User: A lone histidine stands among the charged and hydrophobic side chains at this site on a cyanobacterial polymerase nucleotidyl transferase domain-containing protein.

The target sequence is: MIPFSQIQAFSQQIAERFEPERIILFGSYACGEPNKNSDVDLLVILPFEELPVHKAIEIRQRVPATFPLDLIARTPEQIQQRLEMGDFFIQDILNNGQVLYEAHHSRMD

The starting minibinder is: SKEIKRNYKRTLKKEIKRIFRQIRKALGGKLKNLSDFEKEFEEQFEKGDNEKIIKLLKELLEKVKKQKDPALKYIPEDIEEVIEFLEEQQ

The two are predicted to dock like this:
């Protein structure tokens, strides 16, 4: 079982290097029922132009995890698009996930 | 070189497992033999045979597109992105 403080510290390292809009914990660690085989599940929302898999790999390379990690990278536009299409996986993360980091920048325009 | 690097392999495996889970949840039993298809994919994925993995994903893409289920509007995009990534690695 991975302590929440370790997950929080890891998310802070991502935030420092990538300046995401949000980092959301989902899956069993967010619902409070992880077991010894559970991955830490993170959604990182940030702007990028490459394939989501490329961005996810880049983040894992620059901020190595010491625990089992499933990391998903999406742009804010991709999140909005998937919500409009009825993507229940994305909807569940946004509705029931635990926000670990959220940028405070005001959106001007 | 002929094998997917370890850090790519872990990320790709999780993304693909998520795709199968979403297909299974959306279609139920409509796509027969999905479990057998997934088992073959896992075998080829462990071998690192990118050409066969791409072929299997293209077959899955066509099977999913033939389903006229509104819940599957976004899944072809996810499959295509994995195919594109793998083709770049060749």
């Amino acid at each position: 079982m991975i302590p929440f403080s370790q997950i929080q510290a890891f998310s802070q390292q991502i935030a420092e290097r990538f300046e995401p809009e949000r980092i959301i914990l989902f899956g069993s660690y967010a619902c409070g029922e992880p077991n010894k085989n559970s991955d830490v599940d993170l959604l990182v929302i940030l702007p990028f132009e490459e394939l989501p898999v490329h961005k996810a790999i880049e983040i894992r390379q620059r901020v190595p995890a010491t625990f089992p990690l499933d990391l998903i990278a999406r742009t804010p536009e991709q999140i909005q698009q998937r919500l409009e299409m009825g993507d229940f996986f994305i909807q569940d993360i946004l509705n029931n996930g635990q926000v670990l980091y959220e940028a405070h920048h005001s959106r001007m325009d | 070189s002929k094998e997917i690097k370890r850090n790519y392999k872990r990320t790709l495996k999780k993304e693909i497992k998520r795709i199968f889970r979403q297909i299974r949840k959306a279609l139920g039993g409509k796509l027969k033999n999905l479990s057998d298809f997934e088992k073959e994919f896992e075998e080829q994925f462990e071998k690192g045979d990118n050409e066969k993995i791409i072929k299997l994903l293209k077959e899955l893409l066509e099977k999913v597109k033939k389903q006229k289920d509104p819940a599957l509007k976004y899944i072809p995009e996810d499959i295509e992105e994995v195919i594109e990534f793998l083709e770049e690695q060749q």

How do they meet?

Expert: The binder lays its first and fourth helices across the target's helices, strands and loops. Every structure and binding effect here is computed, not measured. Each trial alters the parent sequence, meaning the best binder so far.

User: The binder's Tyr74, in helix four, rests against the target's Arg82, Met85 and Asp87. Compared with the parent sequence, does the Y74K version have improved predicted binding?

Expert: No, predicted binding declines. Lysine keeps the target's Arg82 and Met85 but loses Asp87, and the binder's Glu77 stops pairing with Arg82. A positive charge probably sits poorly beside that arginine.

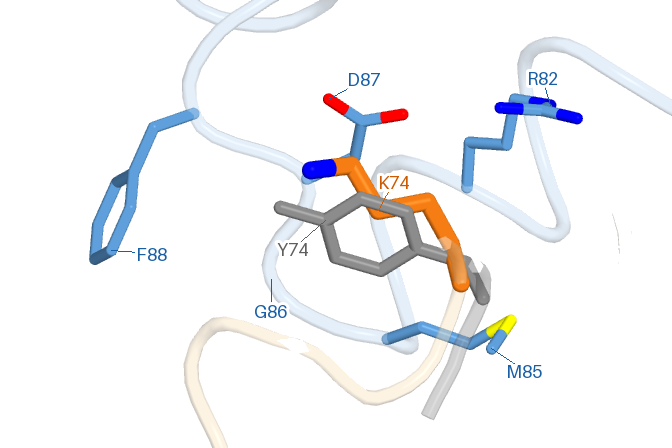
Y74K near the target's Arg82, Met85 and Asp87, with the old side chain gray, the new one orange and target residues blue. Here and below, any dashes link polar atoms that lie close in one sampled model; the text goes by what most predictions agree on, which may be fewer bonds.

User: The binder's Arg10 lies near the target's similarly charged Arg60, Gln22 touches its Phe89, and Asp78 forms a salt bridge with its Arg82. Do R10K, Q22L and D78A make a better binder?

Expert: No, a much worse one is predicted. Lysine preserves the like-charge pairing and leucine still meets Phe89, but alanine only grazes Arg82, which pairs with the binder's Glu81. Losing the aspartate may be costly, though these swaps cannot be separated.

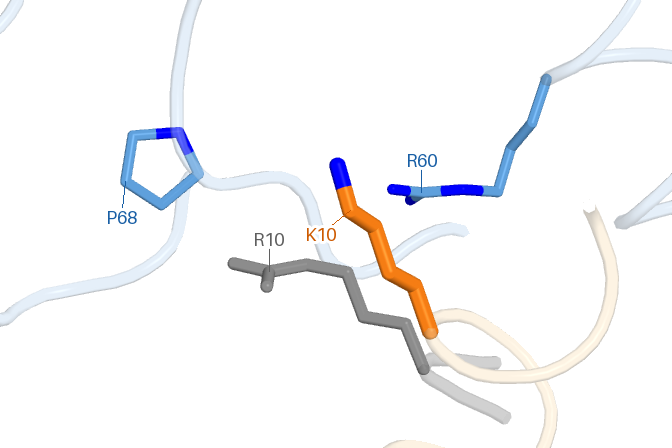
R10K with the target's Arg60 and Pro68.

User: Return to the binder's Tyr74, against the target's Arg82, Met85 and Asp87. Say whether Y74P raises predicted binding.

Expert: It does, and this becomes the parent sequence. Proline retains all three contacts, while the binder's Thr11 gains the target's Val53. A compact, uncharged ring may fit here while steadying the backbone.

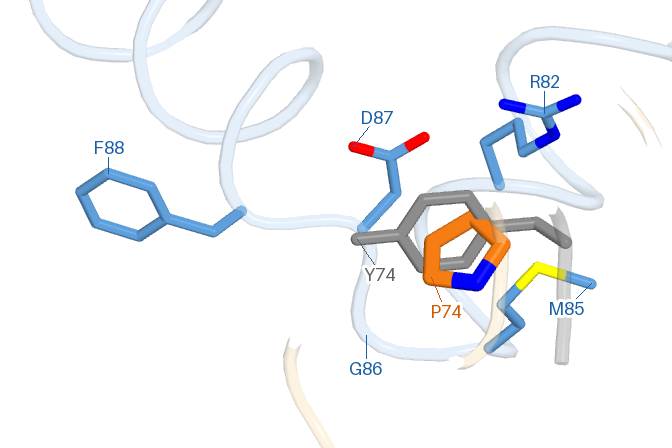
Y74P with the target's Arg82, Met85 and Asp87.

User: The binder's Asn7 grazes the target's Ile57, Arg60 and Gln61, while Phe85 lies against its Leu51, Val53, His54 and Ile57. Characterise the outcome of N7E with F85S.

Expert: Predicted binding is essentially unchanged, so neither swap is kept. Glutamate forms a salt bridge with Arg60. Serine gives up the hydrophobic contacts and hydrogen-bonds to His54, which loses its bond to the binder's Glu88. A gain may be offsetting a loss.

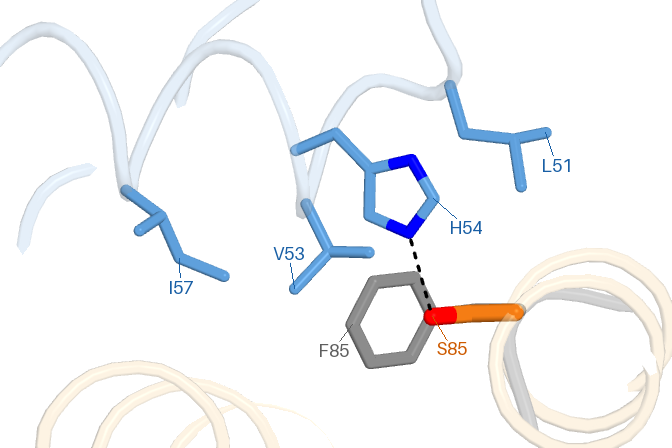
F85S with the target's Leu51, Val53, His54 and Ile57.

User: In helix one, the binder's Arg18 pairs with the target's Asp70 and leans on its Ile72 and Phe89. I need a binder at least as good as the parent sequence. Does R18F clear that bar?

Expert: No, it is predicted to fall far short. Phenylalanine touches the target's Phe26, Ile72 and Phe89, and the binder's Lys14 takes over pairing with Asp70. Hydrophobic contact apparently cannot replace arginine's salt bridge.

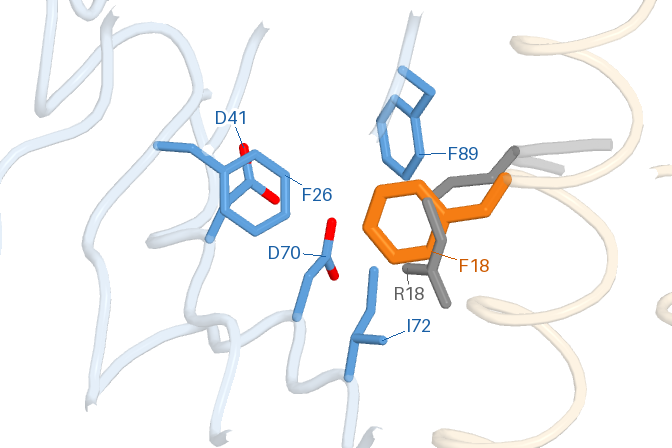
R18F with the target's Phe26, Asp70, Ile72 and Phe89.

User: E3Q changes a binder residue that skims the target's Gln61, and R18W replaces the arginine paired with its Asp70. Is this variant stronger than the parent sequence, or weaker?

Expert: Much weaker, as modelled. Glutamine makes no lasting contact. Tryptophan reaches the target's Phe26, Ile72 and Ile93 but leaves Phe89, and Asp70 again turns to the binder's Lys14. Salt bridge loss is a likely cause, perhaps compounded by bulk.

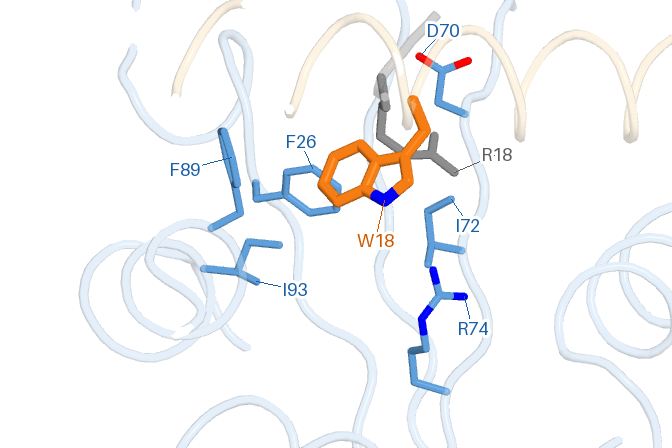
R18W with the target's Phe26, Asp70, Ile72, Phe89 and Ile93.

User: Take E3Q, beside the target's Gln61, with R18K, opposite its Asp70. Does predicted binding improve over the parent sequence?

Expert: No, it is predicted to decline sharply. Glutamine again has no lasting partner, and lysine touches the target's Ile72 and Phe89 without bridging to Asp70. Positive charge alone seems insufficient: arginine's reach and forked guanidinium group may matter, although E3Q is not tested alone.

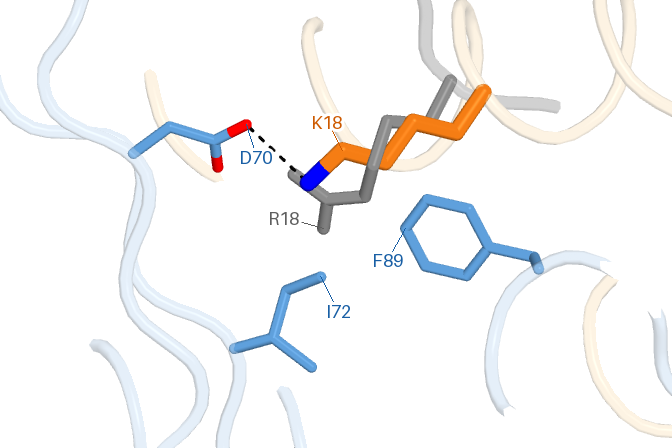
R18K with the target's Asp70, Ile72 and Phe89.

User: The binder's Glu3 skims the target's Gln61, while Arg18 and Asp78 pair with its Asp70 and Arg82. Do E3H, R18Y and D78H make a better binder?

Expert: No, a far worse one in the prediction. His3 has no stable contact, and His78 just brushes the target's Arg74. Tyrosine shifts toward the target's Arg74, Phe89 and Ile90 and hydrogen-bonds to Asp87. Other charge pairs form, but apparently cannot replace the two removed.

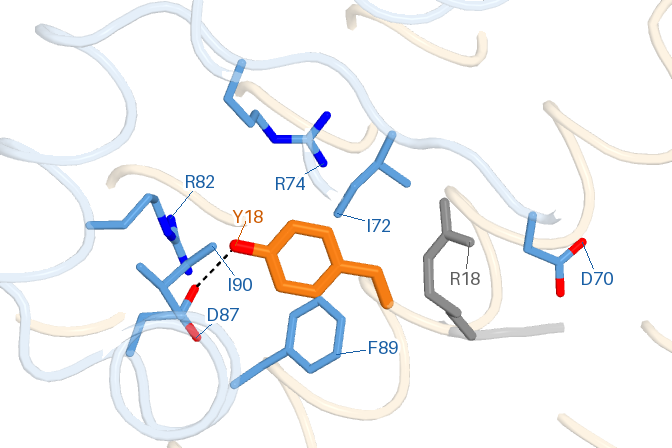
R18Y with the target's Asp70, Arg74, Asp87, Phe89 and Ile90.

User: The binder's Asn7 lightly touches the target's Ile57, Arg60 and Gln61, and Arg18 and Asp78 hold those same salt bridges. Say whether N7Y, R18Y and D78L raise binding.

Expert: They don't; they lower predicted binding greatly. The variant has no reliable modelled placement, so its contacts cannot be described. Removing both charged partners is a plausible cause.

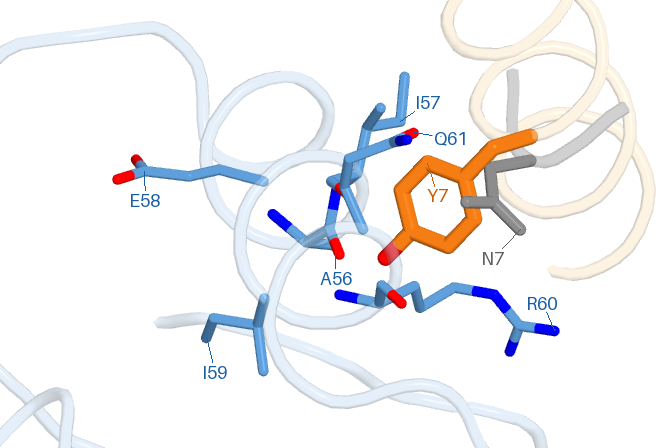
N7Y, overlaid on the parent sequence's pose, near the target's Ile57, Arg60 and Gln61.

User: The binder's Phe85 covers the target's Leu51, Val53, His54 and Ile57. Characterise the binding outcome of F85H.

Expert: Impaired binding is predicted. Histidine keeps Val53 and hydrogen-bonds to His54, but Leu51, Ile57 and the bond from the binder's Glu88 are lost. A polar ring probably suits this greasy patch less well. Serine's milder result may reflect its accompanying N7E.

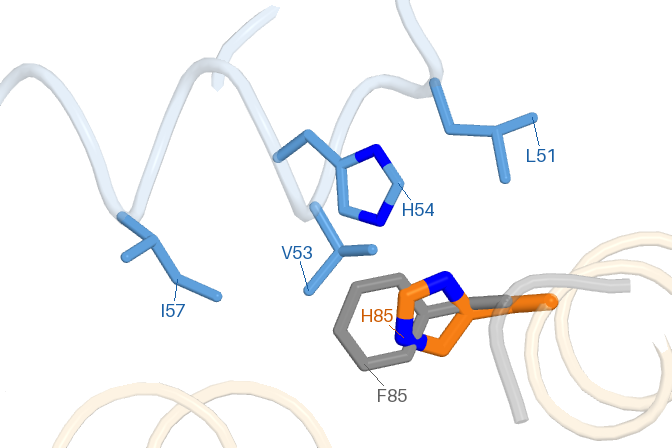
F85H with the target's Leu51, Val53, His54 and Ile57.

User: The binder's Arg18, Asp78 and Glu88 engage the target's Asp70, Arg82 and His54, respectively. Does a variant with R18M, D78Y and E88N at least match the parent sequence?

Expert: No, its predicted binding falls well short. Methionine touches the target's Phe26 and Phe89, tyrosine lies against its Arg74 and Arg82 and hydrogen-bonds to Asp87, and asparagine finds no steady partner. Three polar links vanish together, so their individual costs are unclear.

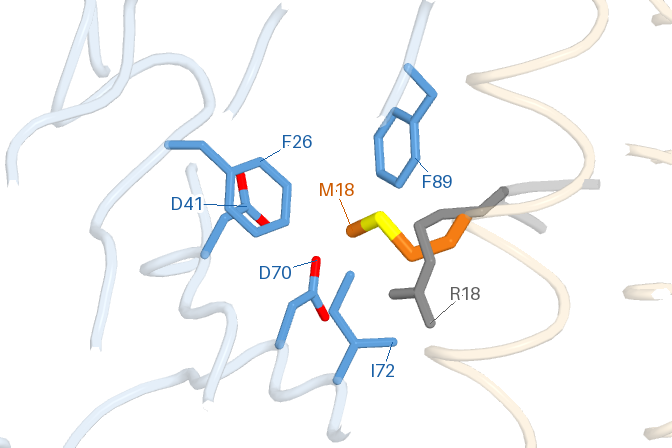
R18M with the target's Phe26, Asp70 and Phe89.

User: The binder's Arg10 presses against the target's Arg60, while Lys14 pairs with its Asp39 and touches Asp70. Do R10L and K14N give a stronger binder or a weaker one?

Expert: A stronger one is predicted, and both swaps join the parent sequence. Leucine brushes Arg60, which now meets the binder's Asn7 and hydrogen-bonds to its Thr11. Asparagine trades the salt bridge for a hydrogen bond to the target's Leu69 backbone, still touching Asp70. Relieved repulsion, the backbone bond or both could explain the gain.

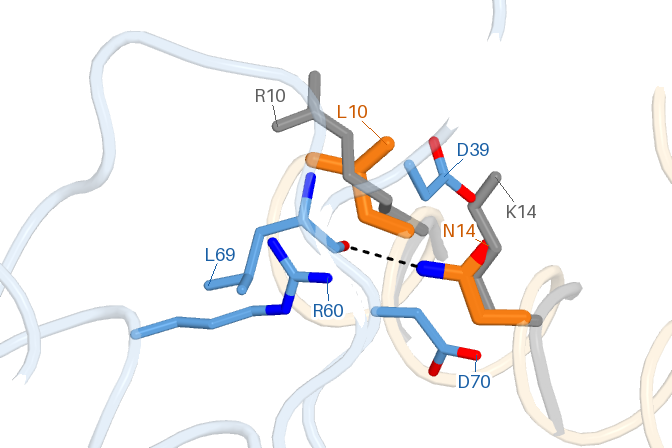
K14N and R10L with the target's Asp39, Arg60, Leu69 and Asp70.

User: Along helix one, the binder's Ile4, Tyr8 and Gln22 touch the target's Gln61, Ile57 and Phe89, respectively. Compared with the parent sequence, do I4Y, Y8M and Q22N improve binding?

Expert: Yes, predicted binding improves, and all three carry forward. Tyrosine spans Ile57 and Gln61, methionine keeps Ile57, and asparagine keeps Phe89. The binder's Ala26 also meets the target's Phe88. Closer packing may help, but no single swap can be credited.

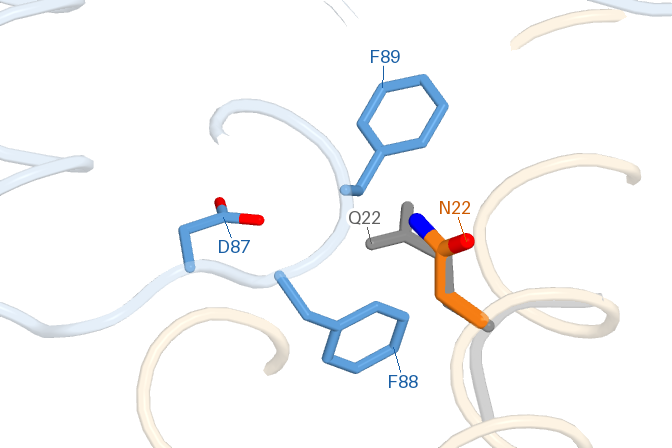
Q22N with the target's Asp87, Phe88 and Phe89.

User: The binder's Ala26 now rests on the target's Phe88. Does A26I make it a better binder?

Expert: No, it is predicted to be no different, so alanine stays. Isoleucine touches the same ring, and its extra bulk finds no further partner.

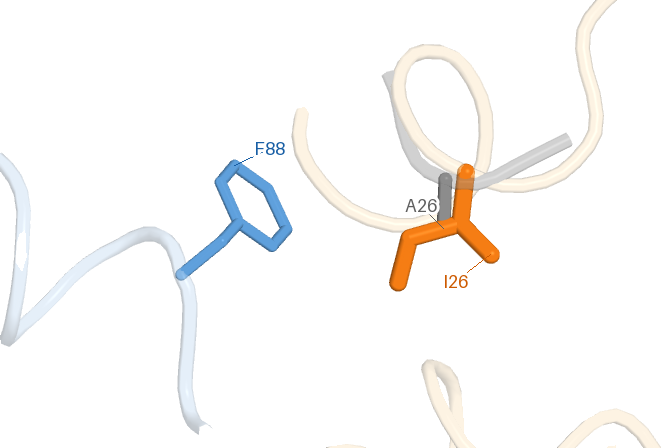
A26I beside the target's Phe88.

User: The binder's Glu3 skims the target's Gln61, Ala26 touches its Phe88, and Val64, in helix three, has no regular target contact. Say whether E3T, A26I and V64A raise binding.

Expert: They don't; predicted binding is flat. Each keeps its predecessor's relationship to the target. The binder's Thr11 gains the target's Val53, apparently to little effect.

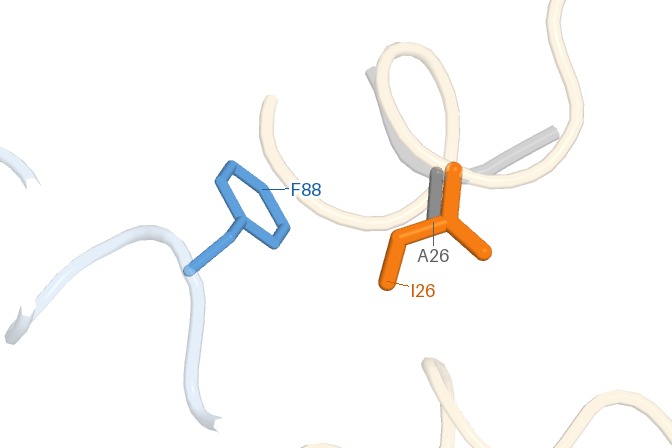
A26I with the target's Phe88.

User: The binder's Glu77 forms a salt bridge with the target's Arg82. Characterise the outcome of E77I.

Expert: Unchanged binding is predicted. Isoleucine settles against the target's Met85, while the binder's Pro74 loses touch with Arg82. New hydrophobic contact may balance the lost bridge, especially with the binder's Asp78 still available to Arg82.

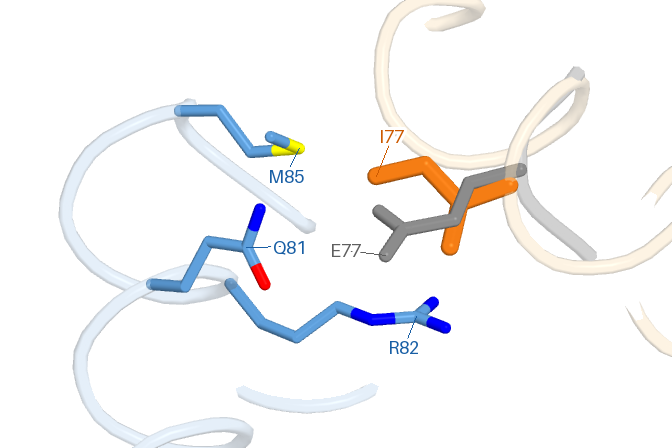
E77I with the target's Gln81, Arg82 and Met85.

User: The binder's Glu3 grazes the target's Gln61, while Asn50 and Val64 in helix three lack steady target contacts. Is a variant with E3T, N50H and V64A at least as good as the parent sequence?

Expert: Yes, it is predicted to match it, though it does not replace it. Threonine still grazes Gln61 and the other two remain unengaged, so the interface hardly changes.

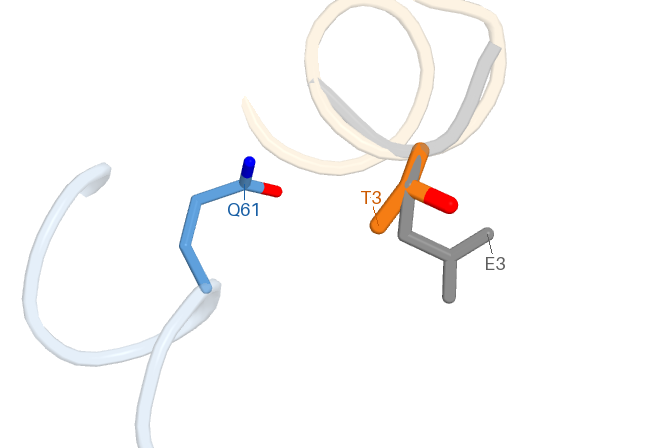
E3T near the target's Gln61.

User: The binder's Val64 has no consistent partner on the target. Is V64A alone stronger than the parent sequence, or weaker?

Expert: Neither; it is expected to bind equivalently. Alanine also makes no steady target contact, and the binder seems to tolerate the smaller side chain.

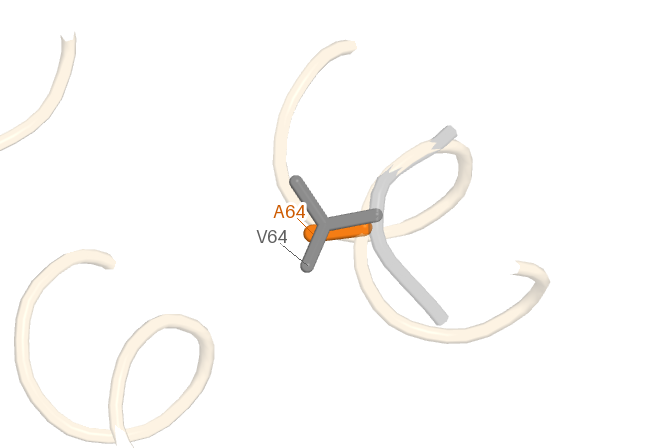
V64A, with no target residue near enough to draw.

User: The binder's Glu59, also in helix three, makes no sustained target contact. Does E59K improve binding over the parent sequence?

Expert: No, predicted binding is on a par, and the swap is not kept. Lysine is equally unengaged, which probably explains why reversing the charge matters so little.

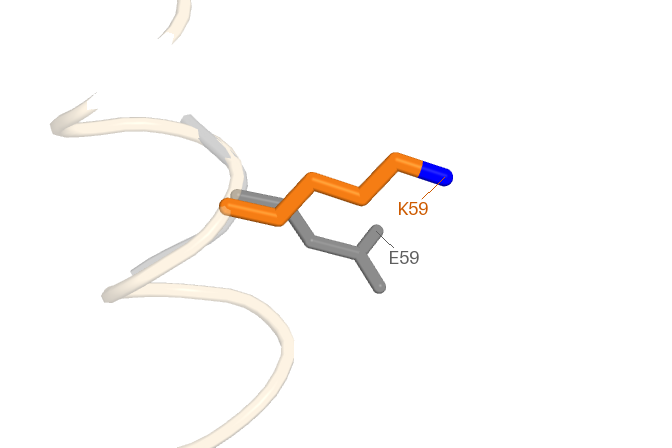
E59K, with no target residue within drawing range.

User: Which design is best overall, and what does this target want?

Expert: The best carries I4Y, Y8M, R10L, K14N, Q22N and Y74P. It is predicted to bind far better than the start, with a confidently modelled interface.

Its sequence is: SKEYKRNMKLTLKNEIKRIFRNIRKALGGKLKNLSDFEKEFEEQFEKGDNEKIIKLLKELLEKVKKQKDPALKPIPEDIEEVIEFLEEQQ

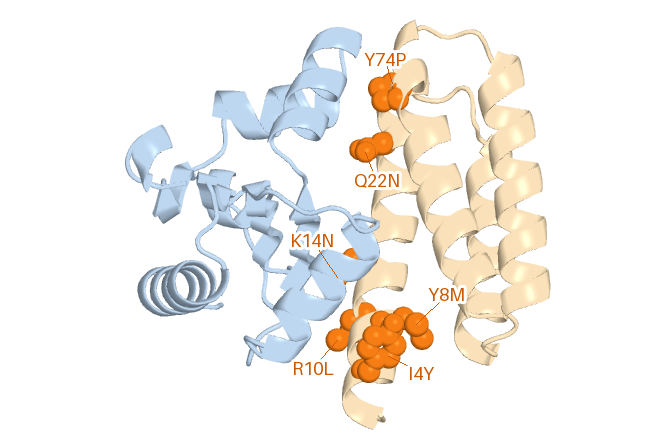
The final complex, with the target pale blue, the binder pale orange and changed side chains as orange spheres.

Most clearly, the predictions favor arginine at binder position 18, pairing with the target's Asp70 while lying across Ile72 and Phe89. Every variant replacing it fares far worse, even with lysine.

In helix four, they favor proline over tyrosine at binder position 74, and disfavor lysine there. Phenylalanine at 85 suits the target's Val53, His54 and Ile57 better than histidine does. Aspartate at 78, facing the target's Arg82, looks worth keeping, although it is never swapped alone.

In helix one, the favored combinations put uncharged leucine at 10 beside the target's Arg60, asparagine at 14 against its Leu69 backbone, tyrosine and methionine at 4 and 8 over its Ile57, and asparagine at 22 on its Phe89. Binder positions 3, 26, 50, 59, 64 and 77 show some latitude. The predictions argue against crowding the target's arginines with positive charge, and above all against trading away the salt bridge between the binder's Arg18 and the target's Asp70.